# Fitting a nanobody to an Actinomycetes Ryr domain

A methionine, flanked on its helix by two leucines, marks the site on our target, a ryanodine receptor Ryr domain-containing protein from Actinomycetes. Charged side chains border this hydrophobic patch, and the binder is a 124-residue nanobody.

Target: MDPTHIARVCHEANRAIQIITGDPAVSPSWDDAPRWQRDSAIKGVESALTGARPALMHELWCEEKRAAGWTYGEVKDAEAKTHPCLVPYHELPEEQRVKDRLFVSIVRTLA

Starting nanobody: QVQLQESGGGLVQAGGSLRLSCTTSGRTSSINAISWFRQAPGEEREFVGAILWKSGSTYYADSVKGRFTISRDNAKNTFYLQMNSLKTEDTAVYYCAALKLTKTPFQNWLDTYWGQGTQVTVSS

Co-folded model of the target and the binder:
């Protein structure tokens, strides 16, 4: 399956998660998404096929949060800038790793 | 857009060492990490390691831990992959890549910008 089709599947899977979790910024459908968003999704699939790893993605996210002044806290609190996921990847609860693992699983299965 | 150029590849005996360089130019302000990948003939491209742009923290694939080291020379915008105790299975084209975490209100993606590659051949 080509990367464009895989990216569409990943995009729609993420939308389903956003809807279920009540995310206020639900993505448009794949067909309605702007070109830059579709292109970014396709590049993300190509990156995962060549080796981008959930652990590295997590550490990059942590680095950006810490640079913005965030620290570990048991509760996510935007005013206090605390987040419960500011721990090493291997210390994350399974629930927090699910989205990363789902993305990689879809990409590898459909490749 | 960021541009990457690898150098330093070549032929080396098993047990030997080689240092690869990756020179960055162009737009680097949004880059989150510089990474190394490799691809042997008939194989998928494999993650080797990465260095985070801001913190300098390094990460390695299990197959190279303890043998490979990534470092940075900010004065020349150059990143290095020091490869020690080389084995024949390390034979591959090695690519440096710039990783950009793209965040949108809708989703997050990791964009990858590739160099052209440099061949490393490890003879027995």
């Amino acid at each position: 399956m080509d990367p464009t089709h895989i990216a569409r599947v990943c995009h729609e899977a993420n939308r389903a998660i956003q809807i279920i979790t009540g995310d206020p910024a639900v993505s448009p459908s794949w067909d309605d998404a702007p070109r830059w968003q579709r292109d970014s999704a396709i590049k993300g699939v190509e990156s995962a096929l060549t080796g981008a790893r959930p652990a590295l993605m997590h550490e990059l996210w942590c680095e950006e949060k810490r640079a913005a002044g965030w620290t570990y806290g048991e509760v996510k609190d935007a005013e206090a800038k605390t987040h419960p996921c500011l721990v090493p990847y291997h210390e994350l609860p399974e629930e927090q790793r699910v989205k990363d693992r789902l993305f990689v699983s879809i990409v590898r299965t459909l490749a | 857009q960021v541009q990457l150029q690898e150098s330093g590849g070549g032929l080396v005996q098993a047990g030997g060492s080689l240092r690869l360089s990756c020179t960055t130019s162009g737009r680097t302000s949004s880059i989150n990490a510089i990474s190394w990948f490799r691809q042997a003939p008939g194989e998928e491209r494999e993650f080797v390691g990465a260095i985070l742009w801001k913190s300098g923290s390094t990460y390695y694939a299990d197959s190279v831990k303890g043998r490979f080291t990534i470092s940075r020379d900010n004065a020349k915008n150059t990143f290095y992959l020091q490869m020690n105790s080389l084995k024949t299975e390390d034979t591959a084209v090695y690519y440096c890549a710039a990783l950009k975490l793209t965040k949108t209100p809708f989703q997050n993606w990791l964009d990858t910008y590739w160099g052209q590659g440099t061949q490393v051949t490890v003879s027995s």

All structures and binding outcomes here are computed predictions, and none comes from an experiment. Each step makes one or more substitutions in the template, meaning the best nanobody so far, and is compared with it. Numbering is sequential along each chain and follows no antibody scheme.

## Step 1. K103->D

Is the K103->D variant worth synthesizing for tighter binding?

Prediction: No, it probably binds worse.

K103 in CDR3 forms a salt bridge with target E64. Aspartate would replace that attraction with repulsion, which may explain why the variant has no reliable bound structure.

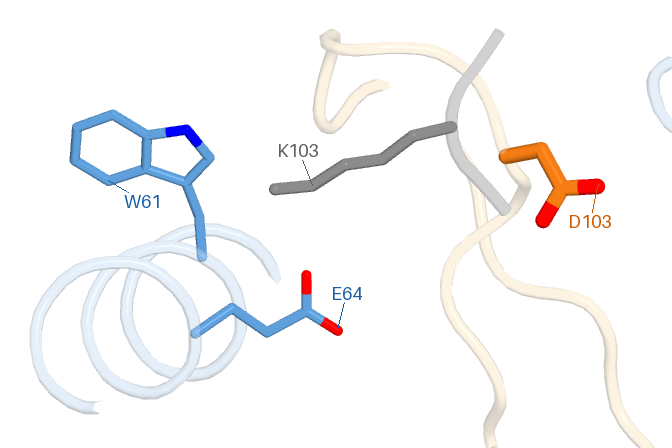
K103->D, with the old side chain gray, the new one orange, and target W61 and E64 blue. Dashes in these pictures mark polar contacts in a single prediction; a bond that most other predictions lack is treated as absent in the text.

## Step 2. A50->L

With A50->L, is binding tightened or loosened?

Prediction: Loosened, by the look of it.

A50 in CDR2 rests against target L56. The variant cannot be placed with confidence, suggesting that extra nonpolar bulk suits this spot poorly despite the hydrophobic neighbor.

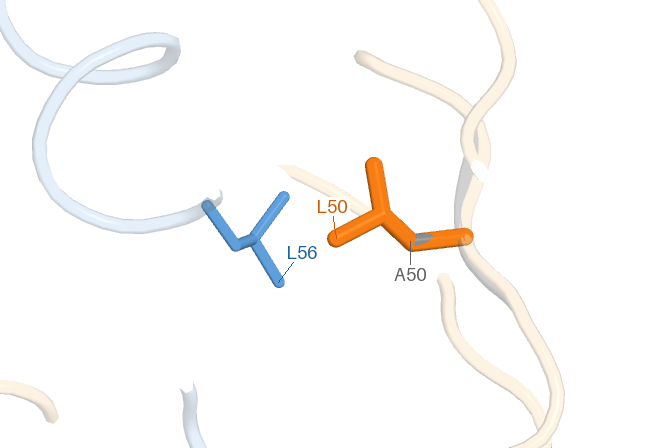
A50->L overlaid on the template's pose, beside target L56.

## Step 3. L110->N

True or false: with L110->N, the nanobody no longer binds as well as the template.

Prediction: True, it is expected to bind less well.

L110 in CDR3 nestles against target A52 and M57. Asparagine yields no dependable complex, plausibly because its amide would shed water without finding polar partners on those side chains.

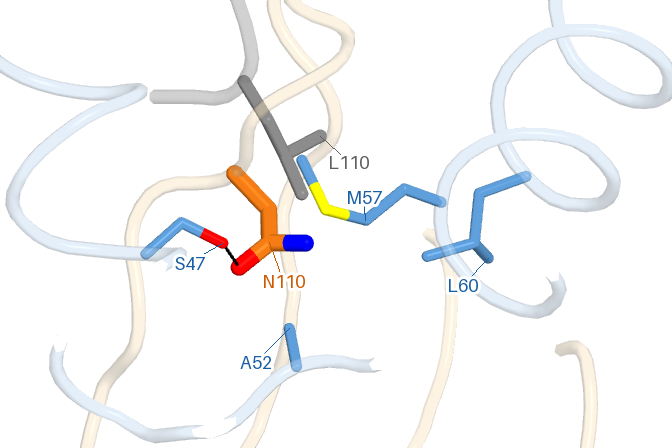
L110->N with target S47, A52, M57 and L60.

## Step 4. L101->Y/T112->Q

How would L101->Y/T112->Q change engagement with the target?

Prediction: It weakens the modelled engagement.

In CDR3, L101 touches target M57, while T112 has no consistent partner. The variant's placement is uncertain. A tyrosine hydroxyl may be costly to bury here, but neither substitution is tested alone.

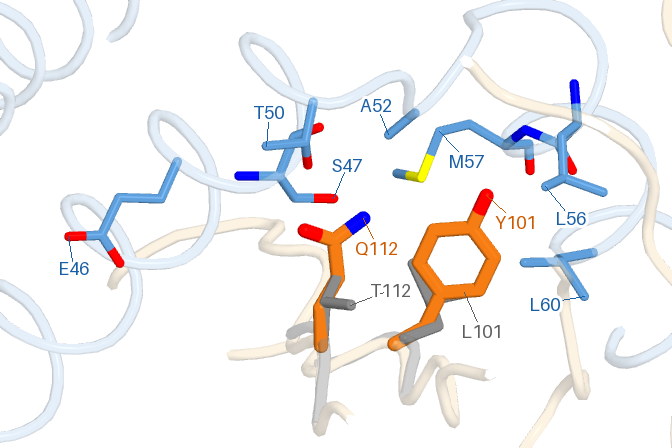
L101->Y/T112->Q overlaid on the template's pose, near target S47, T50, M57 and L60.

## Step 5. A33->K/D111->H

Would A33->K/D111->H help or hurt the interaction?

Prediction: Hurt.

A33 in CDR1 grazes target L60, and D111 in CDR3 just reaches target K43. No convincing complex emerges for the variant. A long, charged chain beside the leucine could be responsible, as could losing an acid near the lysine.

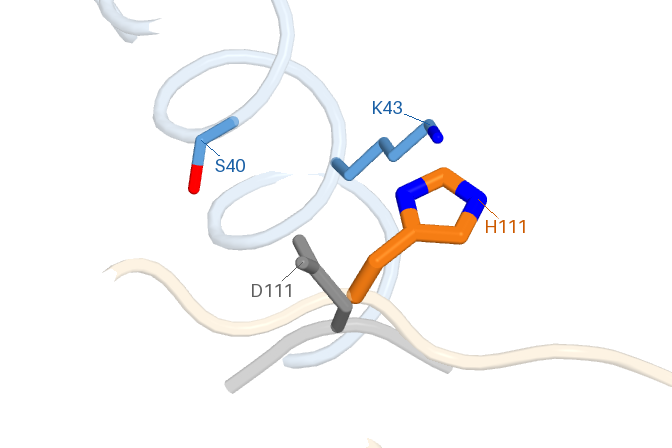
D111->H overlaid on the template's pose, near target S40 and K43.

## Step 6. A33->L

If tighter binding is the goal, is A33->L worth making?

Prediction: No, it probably binds worse.

Alanine makes only glancing contact with target L60, and leucine leaves the binding geometry unresolved. Since this substitution adds no charge, limited room is a reasonable inference.

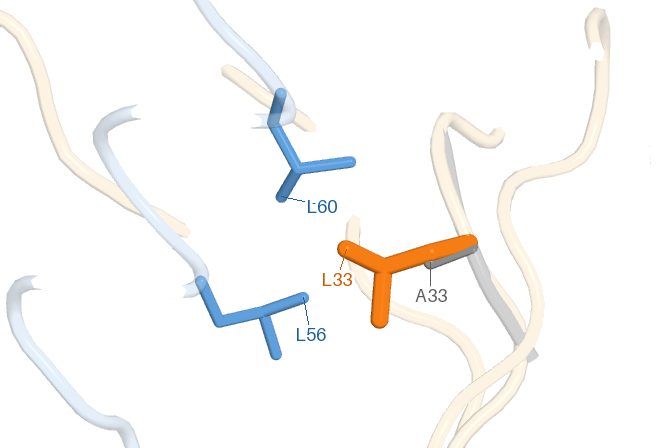
A33->L overlaid on the template's pose, beside target L56 and L60.

## Step 7. Y59->R/D111->N

Does Y59->R/D111->N tighten or loosen binding?

Prediction: It appears to loosen it.

Nanobody Y59 in CDR2 lies against target E59, and nanobody D111 brushes target K43. Arginine could in principle pair with the glutamate, but no trustworthy structure supports that. Losing the ring, the negative charge or both may matter.

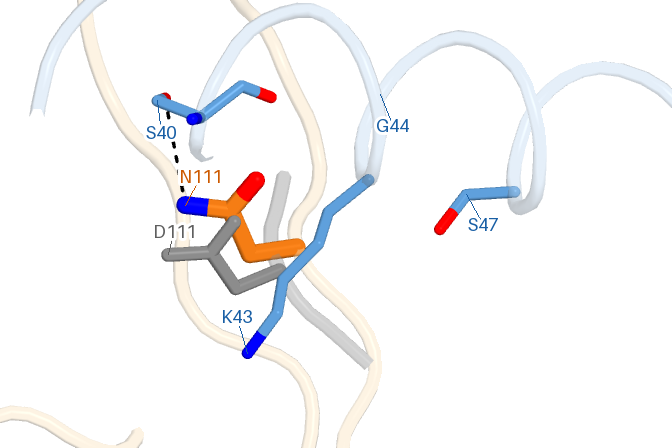
D111->N with target S40, K43, G44 and S47.

## Step 8. D111->L

True or false: D111->L leaves the nanobody binding less well than the template.

Prediction: True, computed binding is weaker.

The aspartate's faint contact with target K43 hardly explains this, and the variant's contacts cannot be assigned. Attraction between opposite charges may count even without close packing. The starting nanobody remains the template.

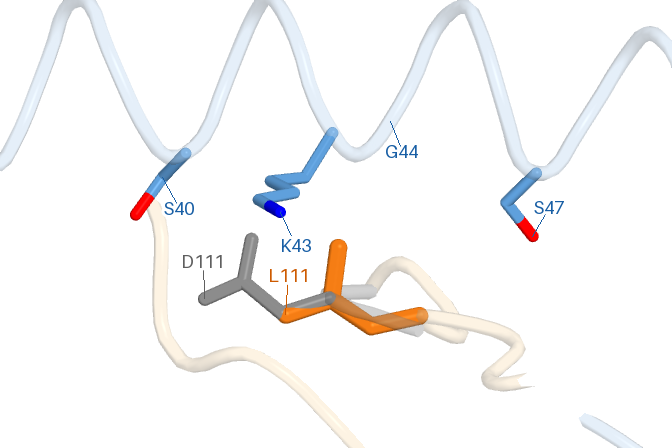
D111->L with target S40, K43, G44 and S47.

## Step 9. K54->R/L101->F

What would K54->R/L101->F do to engagement with the target?

Prediction: It greatly strengthens the modelled engagement.

Where L101 meets only target M57, F101 spreads across M57, L60, W61 and E64. In CDR2, K54 lies against target E63, whereas R54 lies against target A67. Nearby, nanobody K103 gains packing with target W61 but gives up its salt bridge to E64, and framework F37 loses contact with target G51.

A broad, nonpolar ring covering the hydrophobic helix face is a plausible explanation, although the two substitutions' effects cannot be separated. Both enter the template.

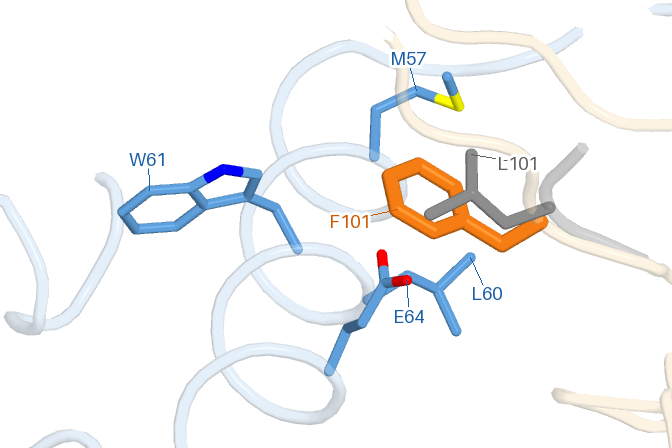
L101->F with the earlier nanobody overlaid on the new pose, beside target M57, L60, W61 and E64.

## Step 10. Q107->G

Would Q107->G help or hurt the interaction?

Prediction: Hurt, and badly.

Q107 in CDR3 fits against target S40 and G44. With glycine, no clear binding mode appears. Such small target residues may need a side chain that reaches toward them, and glycine may also make the loop too mobile.

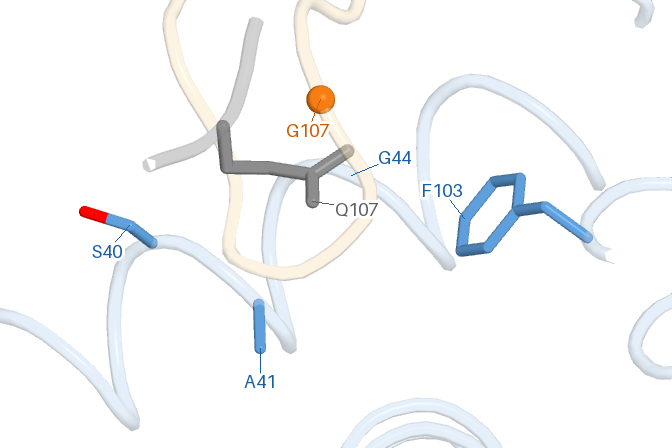
Q107->G overlaid on the template's pose, near target S40, A41, G44 and F103.

## Step 11. L52->Q

Is L52->Q worth synthesizing to get a tighter binder?

Prediction: No, it probably binds far worse.

L52 in CDR2 leans on target L60 and E63, while the glutamine variant has no dependable placement. Leucine can pack against both another leucine and the carbon stem of a glutamate, a role that a flexible, polar side chain may fill poorly.

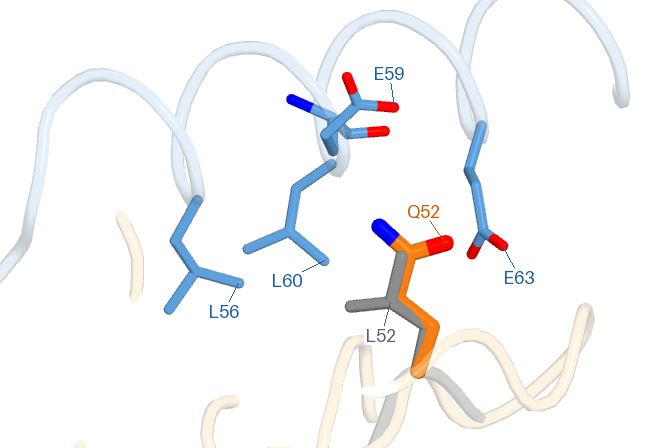
L52->Q overlaid on the template's pose, beside target L56, E59, L60 and E63.

## Step 12. A33->W

With A33->W, is binding tightened or loosened?

Prediction: Greatly loosened, by the look of it.

A33 still only skims target L60, and tryptophan produces no credible complex. Lysine (in a pair), leucine and tryptophan differ in chemistry but are all larger than alanine, which points to crowding.

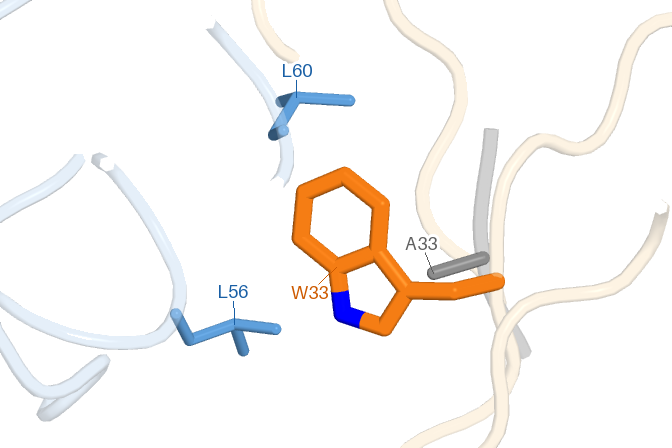
A33->W with target L56 and L60.

## Step 13. F106->Y/D111->Y

True or false: with F106->Y/D111->Y, binding falls short of the template's.

Prediction: True, it is expected to fall far short.

In the template's CDR3, F106 contacts target W36 and Q37, and D111 now forms a salt bridge with target K43. The variant's arrangement is unclear. Losing the acid would fit the other D111 results, though the added hydroxyl at nanobody position 106 may contribute.

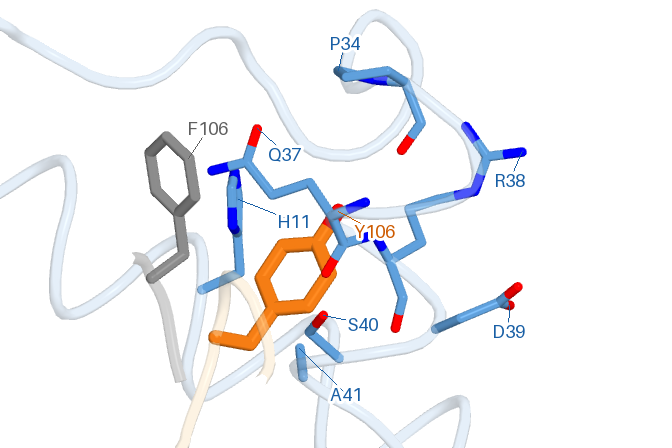
F106->Y overlaid on the template's pose, near target P34, Q37 and S40.

## Step 14. A50->N

How would A50->N change engagement with the target?

Prediction: It strengthens the modelled engagement.

Alanine's packing against target L56 gives way to a hydrogen bond from asparagine to target R53. Meanwhile, nanobody L52 loses contact with target L60, and nanobody Y59 with target E59.

Asparagine is close in size to the leucine of step 2, so the likely difference is its amide oxygen, which can accept a hydrogen bond from arginine. N50 joins the template.

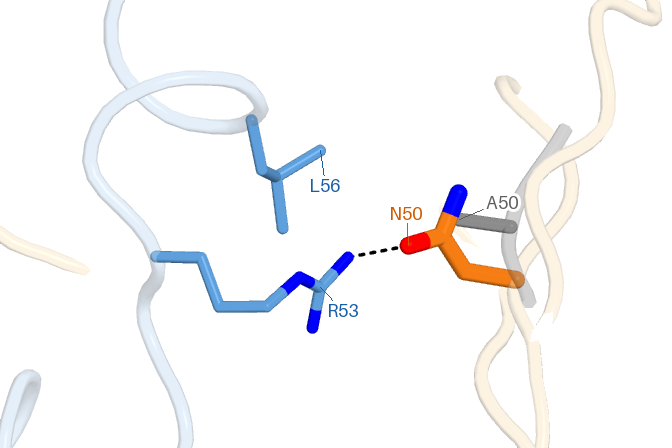
A50->N with target R53 and L56.

## Step 15. N108->Y

Would N108->Y help or hurt the interaction?

Prediction: Hurt, by a wide margin.

N108 in CDR3 lightly touches target G44, M57 and W61. Light contact need not mean spare room: the tyrosine variant cannot be positioned reliably, perhaps because its ring is too large for the gap.

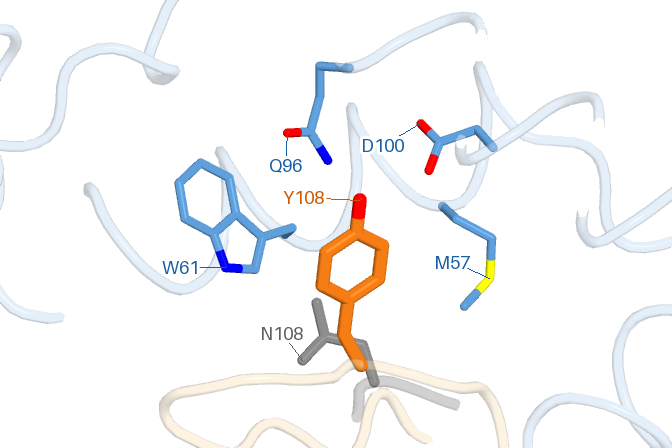
N108->Y with target M57, W61, Q96 and D100.

## Step 16. N50->Q/F101->M

Is N50->Q/F101->M worth making for tighter binding?

Prediction: No, it probably binds much worse.

Nanobody N50 hydrogen-bonds to target R53, and nanobody F101 covers target M57, L60 and W61. The replacements keep the polar and nonpolar character, yet give no well-defined complex. Glutamine may overshoot its partner, or methionine may lack the ring's flat surface. This pair cannot tell us which.

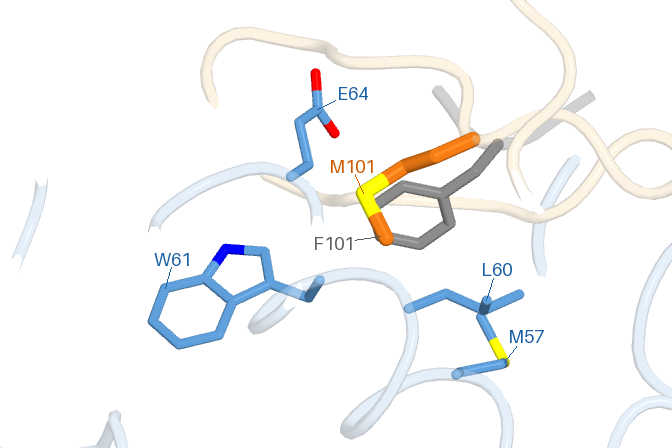
F101->M with target M57, L60, W61 and E64.

## Step 17. R54->E/S55->D

Does R54->E/S55->D tighten or loosen binding?

Prediction: It appears to loosen it sharply.

In CDR2, R54 now only grazes target E63 and A67, while S55 hydrogen-bonds to that same glutamate. The variant's contacts are uncertain, but two new acids would be expected to repel target E63, and aspartate lacks serine's donor hydroxyl. Either substitution could account for the loss.

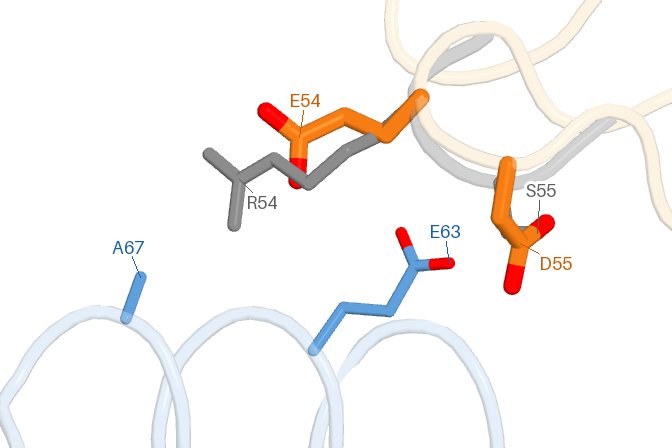
R54->E/S55->D overlaid on the template's pose, beside target E63 and A67.

## Step 18. F106->G

True or false: with F106->G, the nanobody no longer binds as well as the template.

Prediction: False, it is expected to bind better.

F106 sits against target W36 and Q37, whereas G106 scarcely reaches target W36 and S40. Its CDR3 neighbors gain contacts instead. P105 settles against target W36, and Q107 adds a backbone hydrogen bond to target S40 while trading packing with target G44 for A41.

Removing the ring, or freeing the backbone, may let the loop seat better. G106 is kept.

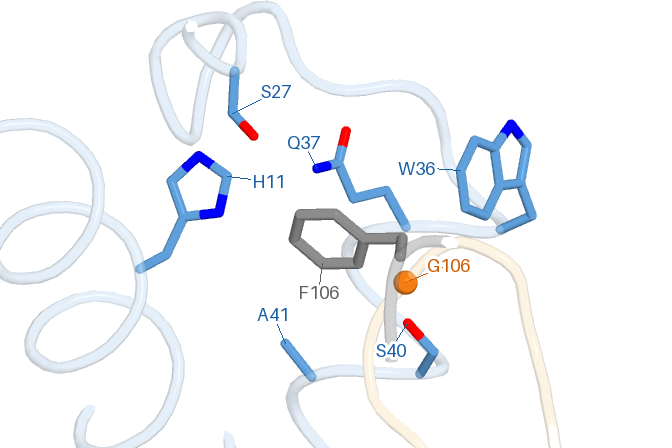
F106->G with target W36, Q37, S40 and A41.

## What this target wants from a binder

The best design of the series carries A50->N/K54->R/L101->F/F106->G. It has a confidently modelled interface and is predicted to bind far better than the starting nanobody.

Final nanobody: QVQLQESGGGLVQAGGSLRLSCTTSGRTSSINAISWFRQAPGEEREFVGNILWRSGSTYYADSVKGRFTISRDNAKNTFYLQMNSLKTEDTAVYYCAALKFTKTPGQNWLDTYWGQGTQVTVSS

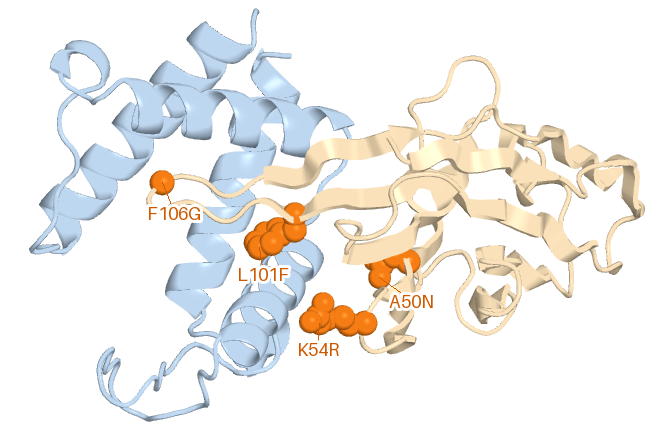
The final complex, with the target pale blue, the nanobody pale orange and the side chains that differ from the start as orange spheres.

At the center, the predictions favor nonpolar side chains from CDR3: phenylalanine at 101 over target M57, L60 and W61, and leucine at 110 against target A52 and M57, with a backbone hydrogen bond to target S47. The case for phenylalanine rests on its contacts and on paired substitutions only.

Around that patch, they favor well-matched polar groups on the nanobody: asparagine at 50 for target R53, serine at 55 for target E63, and lysine at 103 for target E64. That salt bridge is present again in the final complex, although target K65 brings a like charge close. Leucine at 52, against target E63, and aspartate at 111 also look worth keeping.

Toward target W36 and S40, they favor glycine at nanobody position 106, leaving its neighbors P105, Q107 and W109 to make the contacts. In the nanobody, they argue against added bulk at 33 or 108, leucine at 50, polar amides at 52 or 110, glycine at 107, and acids facing the target's E63 and E64.